# Mutating a minibinder against CheD

The target was the bacterial probable chemoreceptor glutamine deamidase CheD.

Target sequence: MNSKSTLIPLLPVGLPSKGRDAAQSPGGISTVYLHAGQLFAASTPSVVTTVLGSCVAVGLWNPFLKVGGVNHYLLPFRTGKNETSARFGDVAIHSLIEKVLNLGGMKTDLRAKIFGGACVVKEMKGNSENLGLKNVEVARRLLQEEGIPVMIEDVGGAQGRKLVFHVNEGVAWVKLLGGRKPAPVKEGE

Starting binder: MTKTIRFTLPNGLEVEIYFPPNGEVIVTVEKDGIAEFAASKDSKDAPQVLRNAIRAWEVLREQDRQ

Here is the predicted structure of the unmutated complex.
Amino acid sequence: MNSKSTLIPLLPVGLPSKGRDAAQSPGGISTVYLHAGQLFAASTPSVVTTVLGSCVAVGLWNPFLKVGGVNHYLLPFRTGKNETSARFGDVAIHSLIEKVLNLGGMKTDLRAKIFGGACVVKEMKGNSENLGLKNVEVARRLLQEEGIPVMIEDVGGAQGRKLVFHVNEGVAWVKLLGGRKPAPVKEGE
Amino acid sequence: MTKTIRFTLPNGLEVEIYFPPNGEVIVTVEKDGIAEFAASKDSKDAPQVLRNAIRAWEVLREQDRQ
């Protein structure tokens, strides 16, 4: 794994902000592994995979135009006005909305799903805070403020998640990690 | 002023320690496509926050292996 690309917001390949066709699967569907702090949006058939512990992913799509995207953020709010990193939830959510709208349509067409925000460690020492649920709260609040309905949440708990998100149809599959049976499939795969 | 310290542990974990202006500390760790973090409202807690972030990454990594 390329560990350096994951601490700095990077696009997986040298193209700005849109999905990469570099990881093309047979049948013309692009596949993307999304690292923390990254965003992906596309109008072409695309599937995004990401692993979530305390981090949150928001899936956002336009069901009429069949375009959408997903983010993966770690921290609830940016700490300075000039911060542009999608590692922060407020930046990541507003940037995702902007990128999906740049593919067409109107904000009133958008639908969202929220994933992640687990607390995988039951016992944290000292004065540390569990930010997983705060990350979920950021998504709920900002999406409500933008008037974008959240159709499904799969959040919280003690287990990490592997999310597979089909950006065009807004179809999500979630596997709870840790060797247990996969979670029941959320609305359409 | 915001300060950020970055380094890699011997086991390959990429660490970022971020000190926002409000006296908090946030530590993120990442390796193998998996990221975790911990935070405190008191930047003097940074050593414990780092240990907590590493532990969270280890637990998530183990869950992912299963």
């Amino acid at each position: 794994m390329n560990s350096k690309s994951t601490l700095i917001p990077l696009l997986p390949v040298g193209l700005p902000s849109k999905g990469r066709d570099a990881a093309q699967s047979p049948g013309g569907i692009s596949t993307v592994y999304l690292h923390a702090g990254q965003l992906f949006a596309a109008s072409t058939p695309s599937v995004v995979t990401t692993v979530l512990g305390s981090c949150v992913a928001v899936g956002l799509w336009n069901p009429f135009l069949k375009v959408g995207g997903v983010n993966h953020y770690l921290l609830p709010f940016r700490t300075g006005k000039n911060e542009t990193s999608a590692r922060f939830g407020d930046v990541a959510i507003h940037s995702l909305i902007e990128k999906v709208l740049n593919l067409g349509g109107m904000k009133t067409d958008l639908r969202a799903k929220i994933f992640g925000g687990a607390c995988v460690v039951k016992e944290m020492k000292g004065n540390s805070e569990n930010l997983g649920l705060k990350n979920v709260e950021v998504a709920r609040r900002l999406l409500q403020e933008e008037g974008i309905p959240v159709m499904i949440e799969d959040v919280g708990g003690a287990q990490g998640r592997k999310l597979v998100f089909h950006v065009n149809e807004g179809v999500a599959w979630v596997k709870l990690l840790g060797g247990r049976k996969p979670a029941p499939v959320k609305e359409g795969e | 002023m915001t300060k950020t310290i970055r380094f890699t542990l011997p086991n390959g974990l990429e660490v970022e320690i971020y000190f926002p202006p409000n006296g908090e500390v946030i530590v993120t760790v990442e390796k193998d496509g998996i990221a975790e973090f911990a935070a405190s409202k008191d930047s003097k807690d940074a050593p414990q926050v780092l240990r907590n972030a590493i532990r969270a990454w280890e637990v998530l990594r183990e869950q992912d292996r299963q």

All structures and outcomes here came from computed predictions of the interface, not from measurements.

## 1. Leucine 60 to tyrosine

As a result of mutating leucine 60 to tyrosine, predicted affinity fell sharply, and the starting binder remained the parent sequence. From the binder's helix, Leu60 had nestled against CheD's Val51, Leu52 and Gly53. Tyrosine kept only Gly53, reaching instead to the target's Ala118, Val120 and Gly160. The binder shifted, and its Ala39 lost a backbone hydrogen bond to CheD's Glu129. The ring was probably too large for this site.

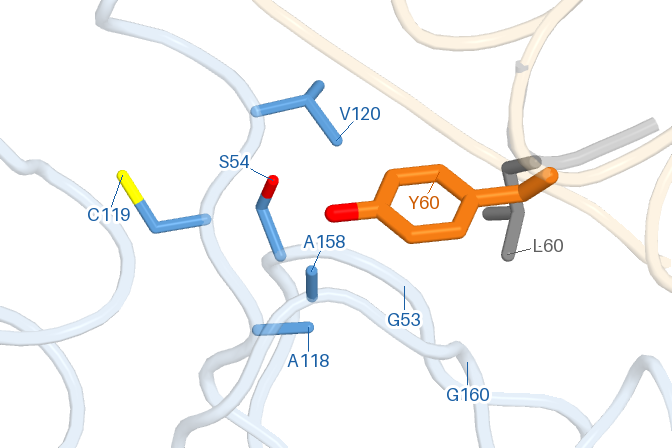
Leucine 60 (gray) to tyrosine (orange), with CheD residues including Gly53, Ala118, Val120 and Gly160 in blue. These views use one predicted model apiece and draw its polar contacts as dashes; the text counts only contacts that most of the models share.

## 2. Glutamate 16 to isoleucine, glutamine 63 to methionine

Changing glutamate 16 to isoleucine and glutamine 63 to methionine improved predicted affinity, and both mutations entered the parent sequence. On strand 2, Ile16 gave up a salt bridge to CheD's Arg87. In the helix, Met63 traded glutamine's hydrogen bonds to the target's Ala158 and Gly160 backbone for packing against Val120 and Gln159. Nonpolar side chains cost less to strip of water, which may have helped, but this design could not separate the two contributions.

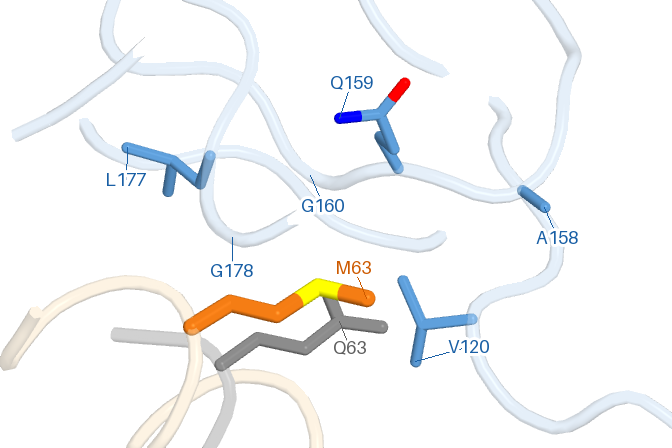
Glutamine 63 to methionine, with CheD's Val120, Gln159, Leu177 and Gly178.

## 3. Lysine 41 to arginine, aspartate 64 to serine

With lysine 41 changed to arginine and aspartate 64 to serine, the binder was predicted to match the parent sequence, which was retained. Arg41, in a loop, gained a salt bridge to CheD's Glu129, while Ser64, in the helix, lost one to CheD's Lys162. The effects may have cancelled, or both may have been small.

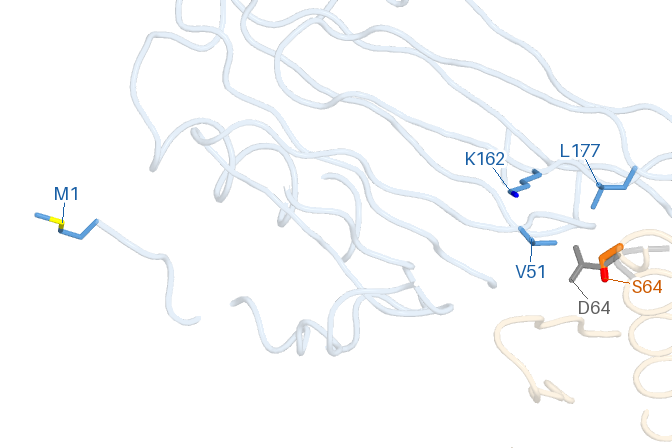
Aspartate 64 to serine, near CheD's Lys162 and Leu177.

## 4. Phenylalanine 37 to alanine

Mutating phenylalanine 37 to alanine raised predicted affinity, and this design became the parent sequence. The ring had projected from strand 4 against CheD's Ser54, Cys55, Leu74, Leu75 and Leu131, a surface that alanine only grazed. Lost packing does not explain a gain. Perhaps the ring had crowded the site, and a methyl group let the strand sit more comfortably.

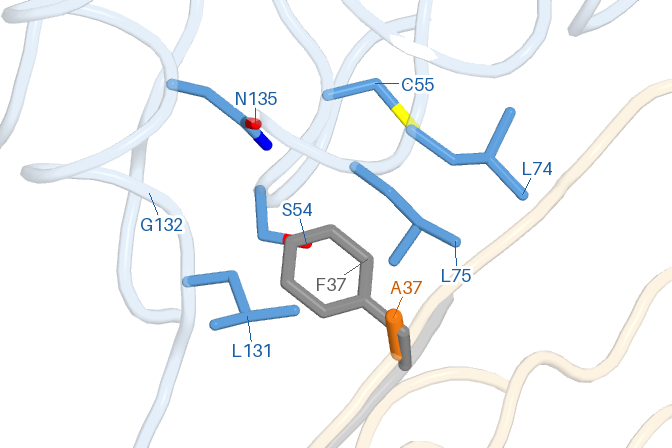
Phenylalanine 37 to alanine, with CheD's Ser54, Cys55, Leu74, Leu75 and Leu131.

## 5. Serine 40 to alanine

Changing serine 40 to alanine left predicted affinity as it was, and the mutation was dropped. This strand 4 residue only brushed CheD's Asn127, and as alanine also Ser128, so the hydroxyl apparently contributed little.

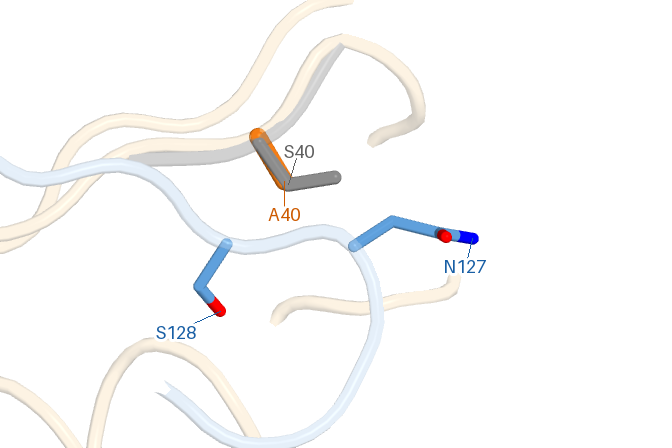
Serine 40 to alanine, beside CheD's Asn127 and Ser128.

## 6. Glutamate 14 to arginine, asparagine 52 to glutamine

Carrying glutamate 14 to arginine and asparagine 52 to glutamine, the modelled binder was level with the parent sequence and did not replace it. Position 14, on strand 2, had no lasting target contact either way. In the helix, the longer Gln52 kept the hydrogen bond to CheD's Ser128 but lost packing there and against Met124. A new salt bridge from binder Arg55 to target Glu123 may have compensated.

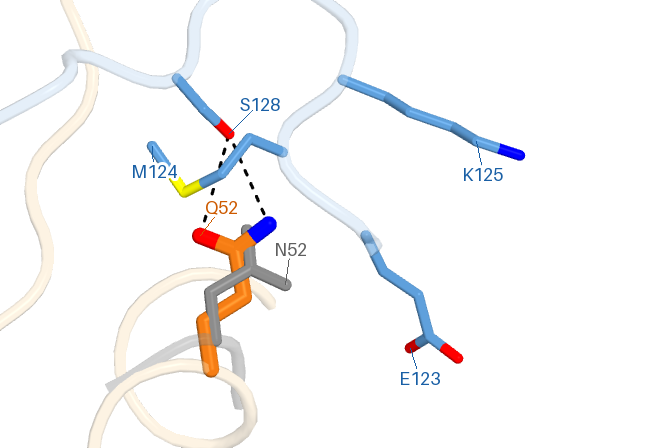
Asparagine 52 to glutamine, with CheD's Glu123, Met124 and Ser128.

## 7. Glutamate 14 to tyrosine, tyrosine 18 to leucine

After mutation of glutamate 14 to tyrosine and tyrosine 18 to leucine, computed affinity held, and neither was kept. Position 14 again stayed out of the interface. Further along strand 2, Leu18 still lay against CheD's Phe88 but lost the contact with Leu75 and the hydrogen bond to Arg87, suggesting that a smaller hydrophobic group sufficed.

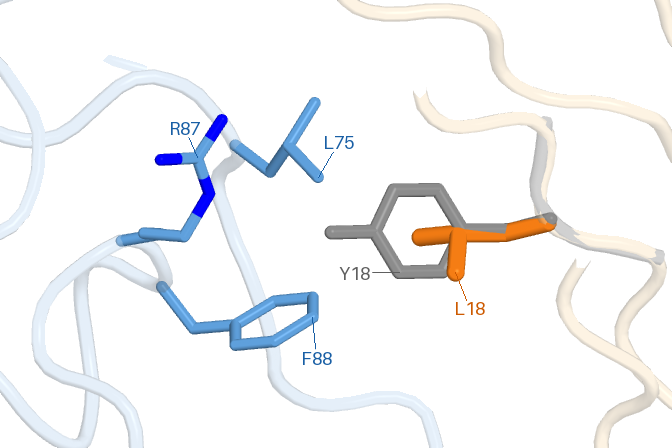
Tyrosine 18 to leucine, with CheD's Leu75, Arg87 and Phe88.

## 8. Threonine 28 to alanine

Changing threonine 28 to alanine made little difference to predicted affinity, so threonine stayed. On strand 3, alanine still touched CheD's Leu74 but lost Leu75 and a hydrogen bond to Arg87. Binder Tyr18 also let go of that arginine, so neither bond seemed essential.

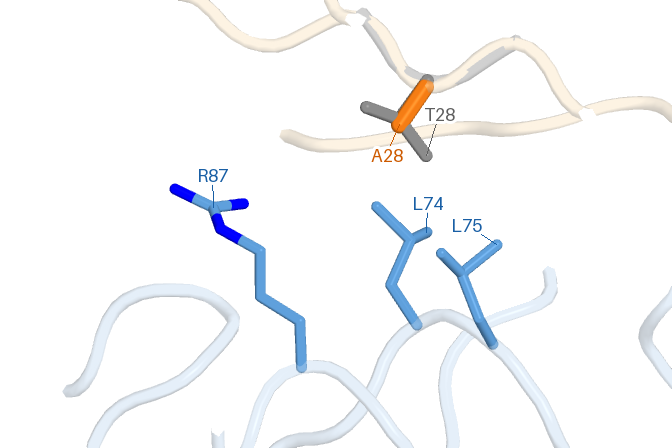
Threonine 28 to alanine, with CheD's Leu74, Leu75 and Arg87.

## 9. Arginine 6 to leucine

With arginine 6 mutated to leucine, the design was predicted to equal the parent sequence and was set aside. Neither side chain engaged CheD consistently from strand 1, which probably explains why removing the charge mattered so little.

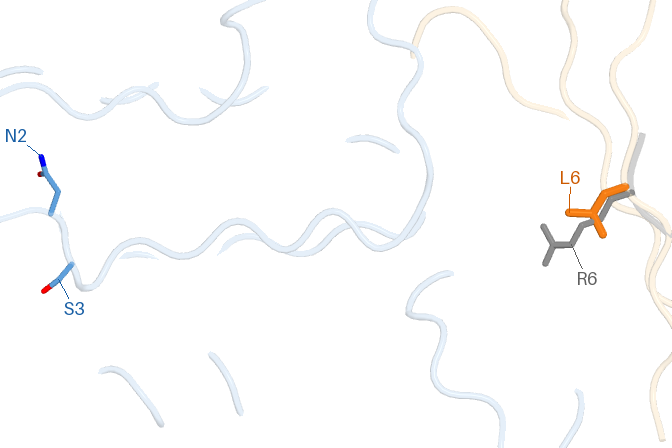
Arginine 6 to leucine, with CheD's Asn2 and Ser3.

## 10. Isoleucine 16 to glutamine, arginine 55 to isoleucine

Expected affinity held on mutating isoleucine 16 to glutamine and arginine 55 to isoleucine, and the parent sequence stood. Before and after, position 16 only skimmed CheD's Arg87, as helix position 55 did CheD's Val121. Such glancing contacts seemed to accept either polar or nonpolar groups.

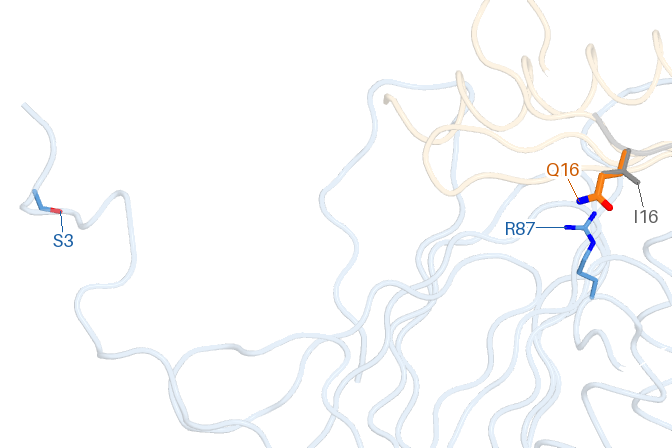
Isoleucine 16 to glutamine, near CheD's Ser3 and Arg87.

## 11. Tryptophan 57 to phenylalanine

Changing tryptophan 57 to phenylalanine left modelled affinity essentially unaltered, and tryptophan was retained. Neither ring made persistent contact with CheD from this helix position, so there was little at the interface to gain or lose.

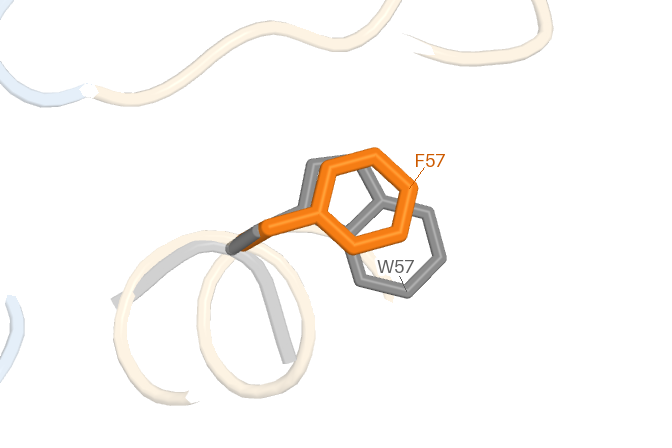
Tryptophan 57 to phenylalanine, with no CheD residue near enough to draw.

## 12. Aspartate 32 to glutamine

With aspartate 32 changed to glutamine, the binder tied with the parent sequence in the predictions and was not taken further. The loop aspartate had made only faint contact with CheD's Lys18, and glutamine lost that. The opposite charges had apparently never formed a useful pair.

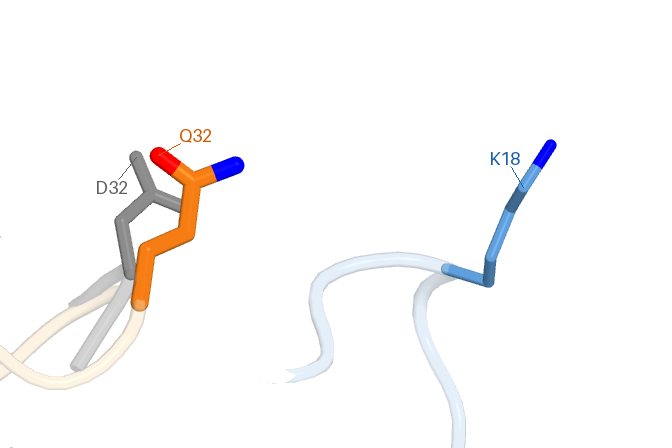
Aspartate 32 to glutamine, with CheD's Lys18.

## 13. Glycine 33 to phenylalanine, arginine 55 to isoleucine

As a result of mutating glycine 33 to phenylalanine and arginine 55 to isoleucine, predicted affinity decreased, and both were discarded. Gly33, in a loop, had made a backbone hydrogen bond to CheD's Tyr33. Phenylalanine replaced it with packing against that tyrosine and His35, while Ile55 settled onto the target's Val121. Since Ile55 had been tolerated in design 10, suspicion fell on Phe33, although it was not tested alone. Glycine may allow the backbone shape that the bond requires.

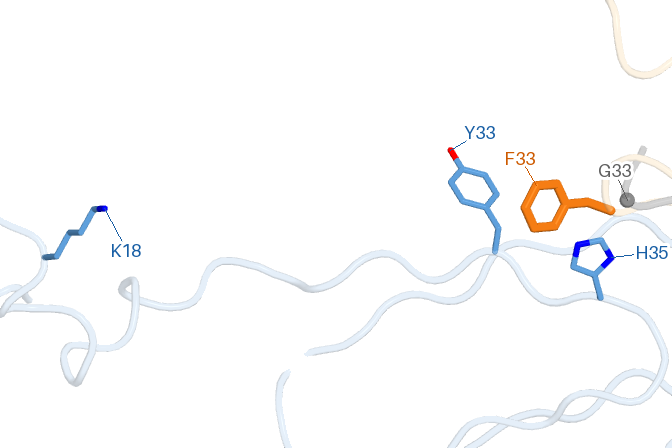
Glycine 33 to phenylalanine, with CheD's Lys18, Tyr33 and His35.

## 14. Glutamate 30 to alanine, glutamine 66 to asparagine

Changing glutamate 30 to alanine and glutamine 66 to asparagine left predicted affinity about the same, and neither was adopted. Ala30, on strand 3, lost a salt bridge to CheD's Arg87, while the binder's last residue remained loosely beside the target's Gly179. In this pairing, the bridge looked dispensable.

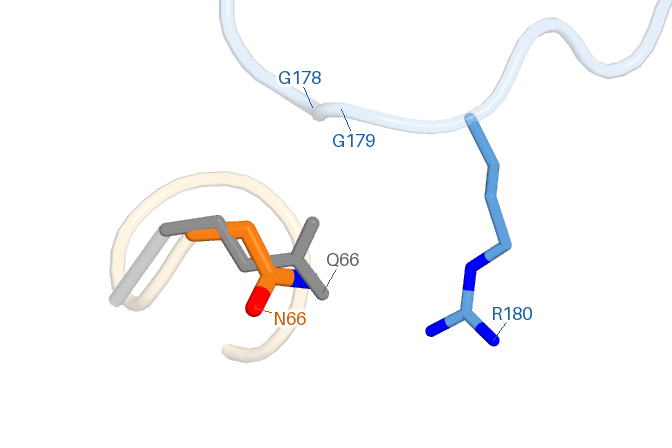
Glutamine 66 to asparagine, near CheD's Gly178, Gly179 and Arg180.

## 15. Glutamate 30 to leucine

With glutamate 30 mutated to leucine, the binder was predicted to fall far short of the parent sequence and was rejected. It could not be placed reliably on CheD, so there were no new contacts to interpret. Losing the bridge to the target's Arg87 was an unlikely sole cause, because alanine had lost it too. Leucine's branched bulk may have fitted poorly, but that is conjecture.

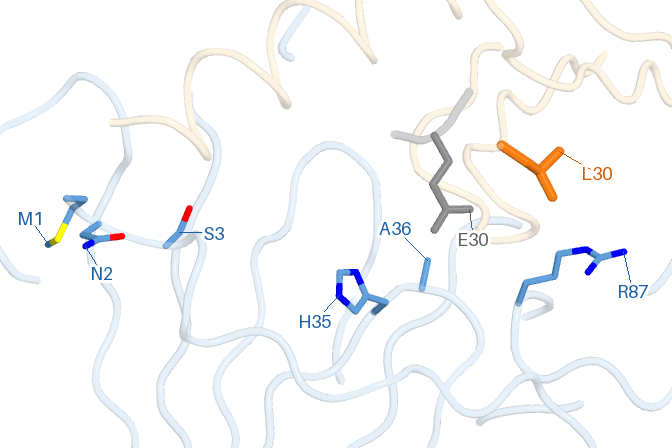
Glutamate 30 to leucine, with CheD's His35, Ala36 and Arg87.

## 16. Glutamine 48 to tryptophan

Computed affinity held after mutation of glutamine 48 to tryptophan, so glutamine remained. This helix residue had scarcely reached CheD's Ser128, whereas the indole rested on the target's Lys125 and Gly126. That loop may offer too little hydrophobic surface to reward a large ring.

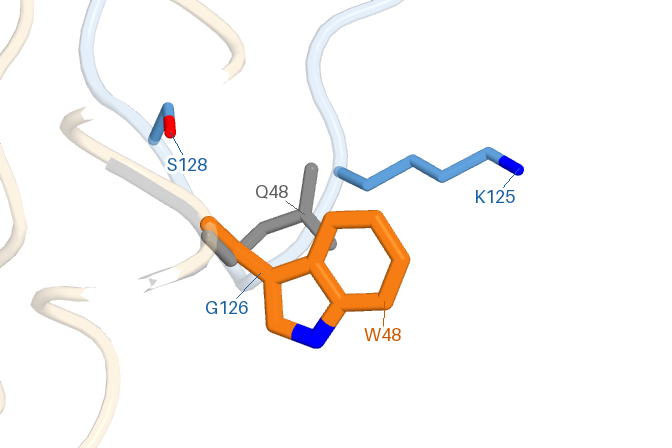
Glutamine 48 to tryptophan, with CheD's Lys125, Gly126 and Ser128.

## 17. Methionine 63 to glutamine

Reverting methionine 63 to glutamine did not appreciably move predicted affinity, and methionine stayed. Glutamine recovered its hydrogen bonds to the backbone of CheD's Ala158 and Gly160 while still contacting Val120, Leu177 and Gly178. Either side chain seemed to serve. This pointed to position 16 as the likelier source of the gain in design 2, although the binder had since acquired Ala37.

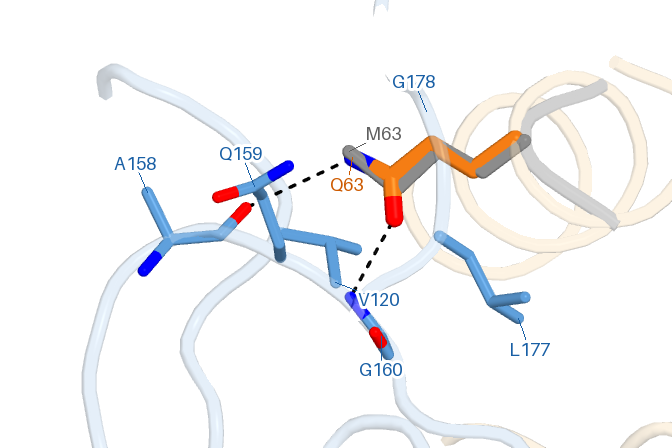
Methionine 63 to glutamine, with CheD's Val120, Ala158, Gly160 and Leu177.

## 18. Tyrosine 18 to methionine

With tyrosine 18 changed to methionine, the modelled binder matched the parent sequence, which again stood. Methionine kept contact with CheD's Leu75 but lost Phe88 and the hydrogen bond to Arg87. As with leucine, covering part of this hydrophobic patch appeared to be enough.

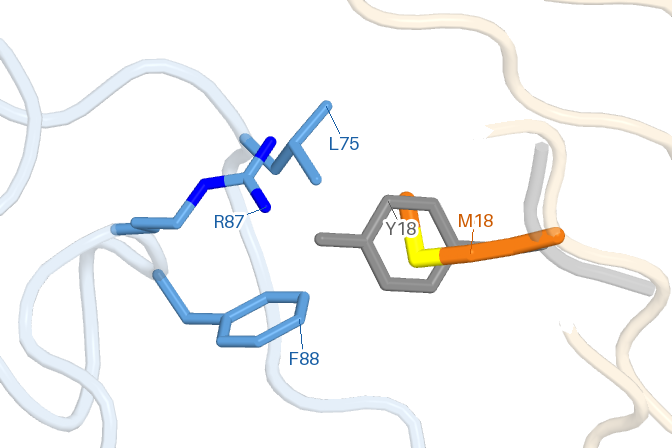
Tyrosine 18 to methionine, with CheD's Leu75, Arg87 and Phe88.

## What CheD wants from a binder

The best was design 4, combining glutamate 16 to isoleucine, phenylalanine 37 to alanine and glutamine 63 to methionine. It was predicted to bind far better than the starting binder, with a confidently modelled interface.

Final binder: MTKTIRFTLPNGLEVIIYFPPNGEVIVTVEKDGIAEAAASKDSKDAPQVLRNAIRAWEVLREMDRQ

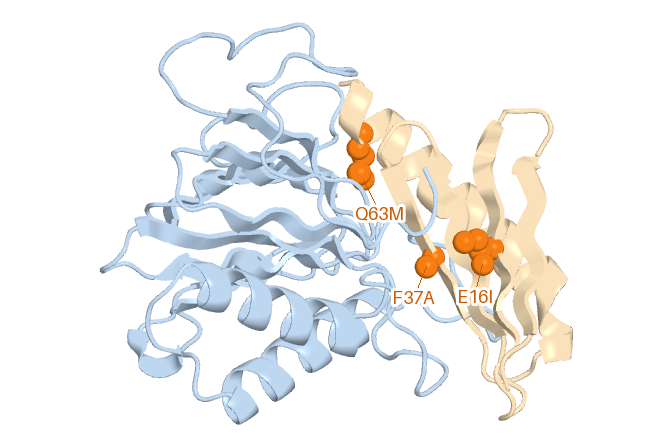
The final complex, with CheD in pale blue, the binder in pale orange and the mutated side chains as orange spheres.

The predictions favored a small residue at binder position 37, leucine at 60 against CheD's Val51 to Gly53, probably glycine at 33, and probably an uncharged residue at 16. Methionine or glutamine suited position 63, and tyrosine, leucine or methionine suited 18. Three unmutated binder residues also made contacts in both the starting and final models: Glu36 hydrogen-bonded to CheD's Ser54, Ala39 paired its backbone with CheD's Glu129, and Val59 lay against CheD's Val120 and Val121.

The predictions disfavored tyrosine at 60, phenylalanine at 37, leucine at 30 and probably phenylalanine at 33, while peripheral mutations changed little. Overall, they favored side chains compact enough to preserve the backbone hydrogen bonds over added bulk or extra salt bridges.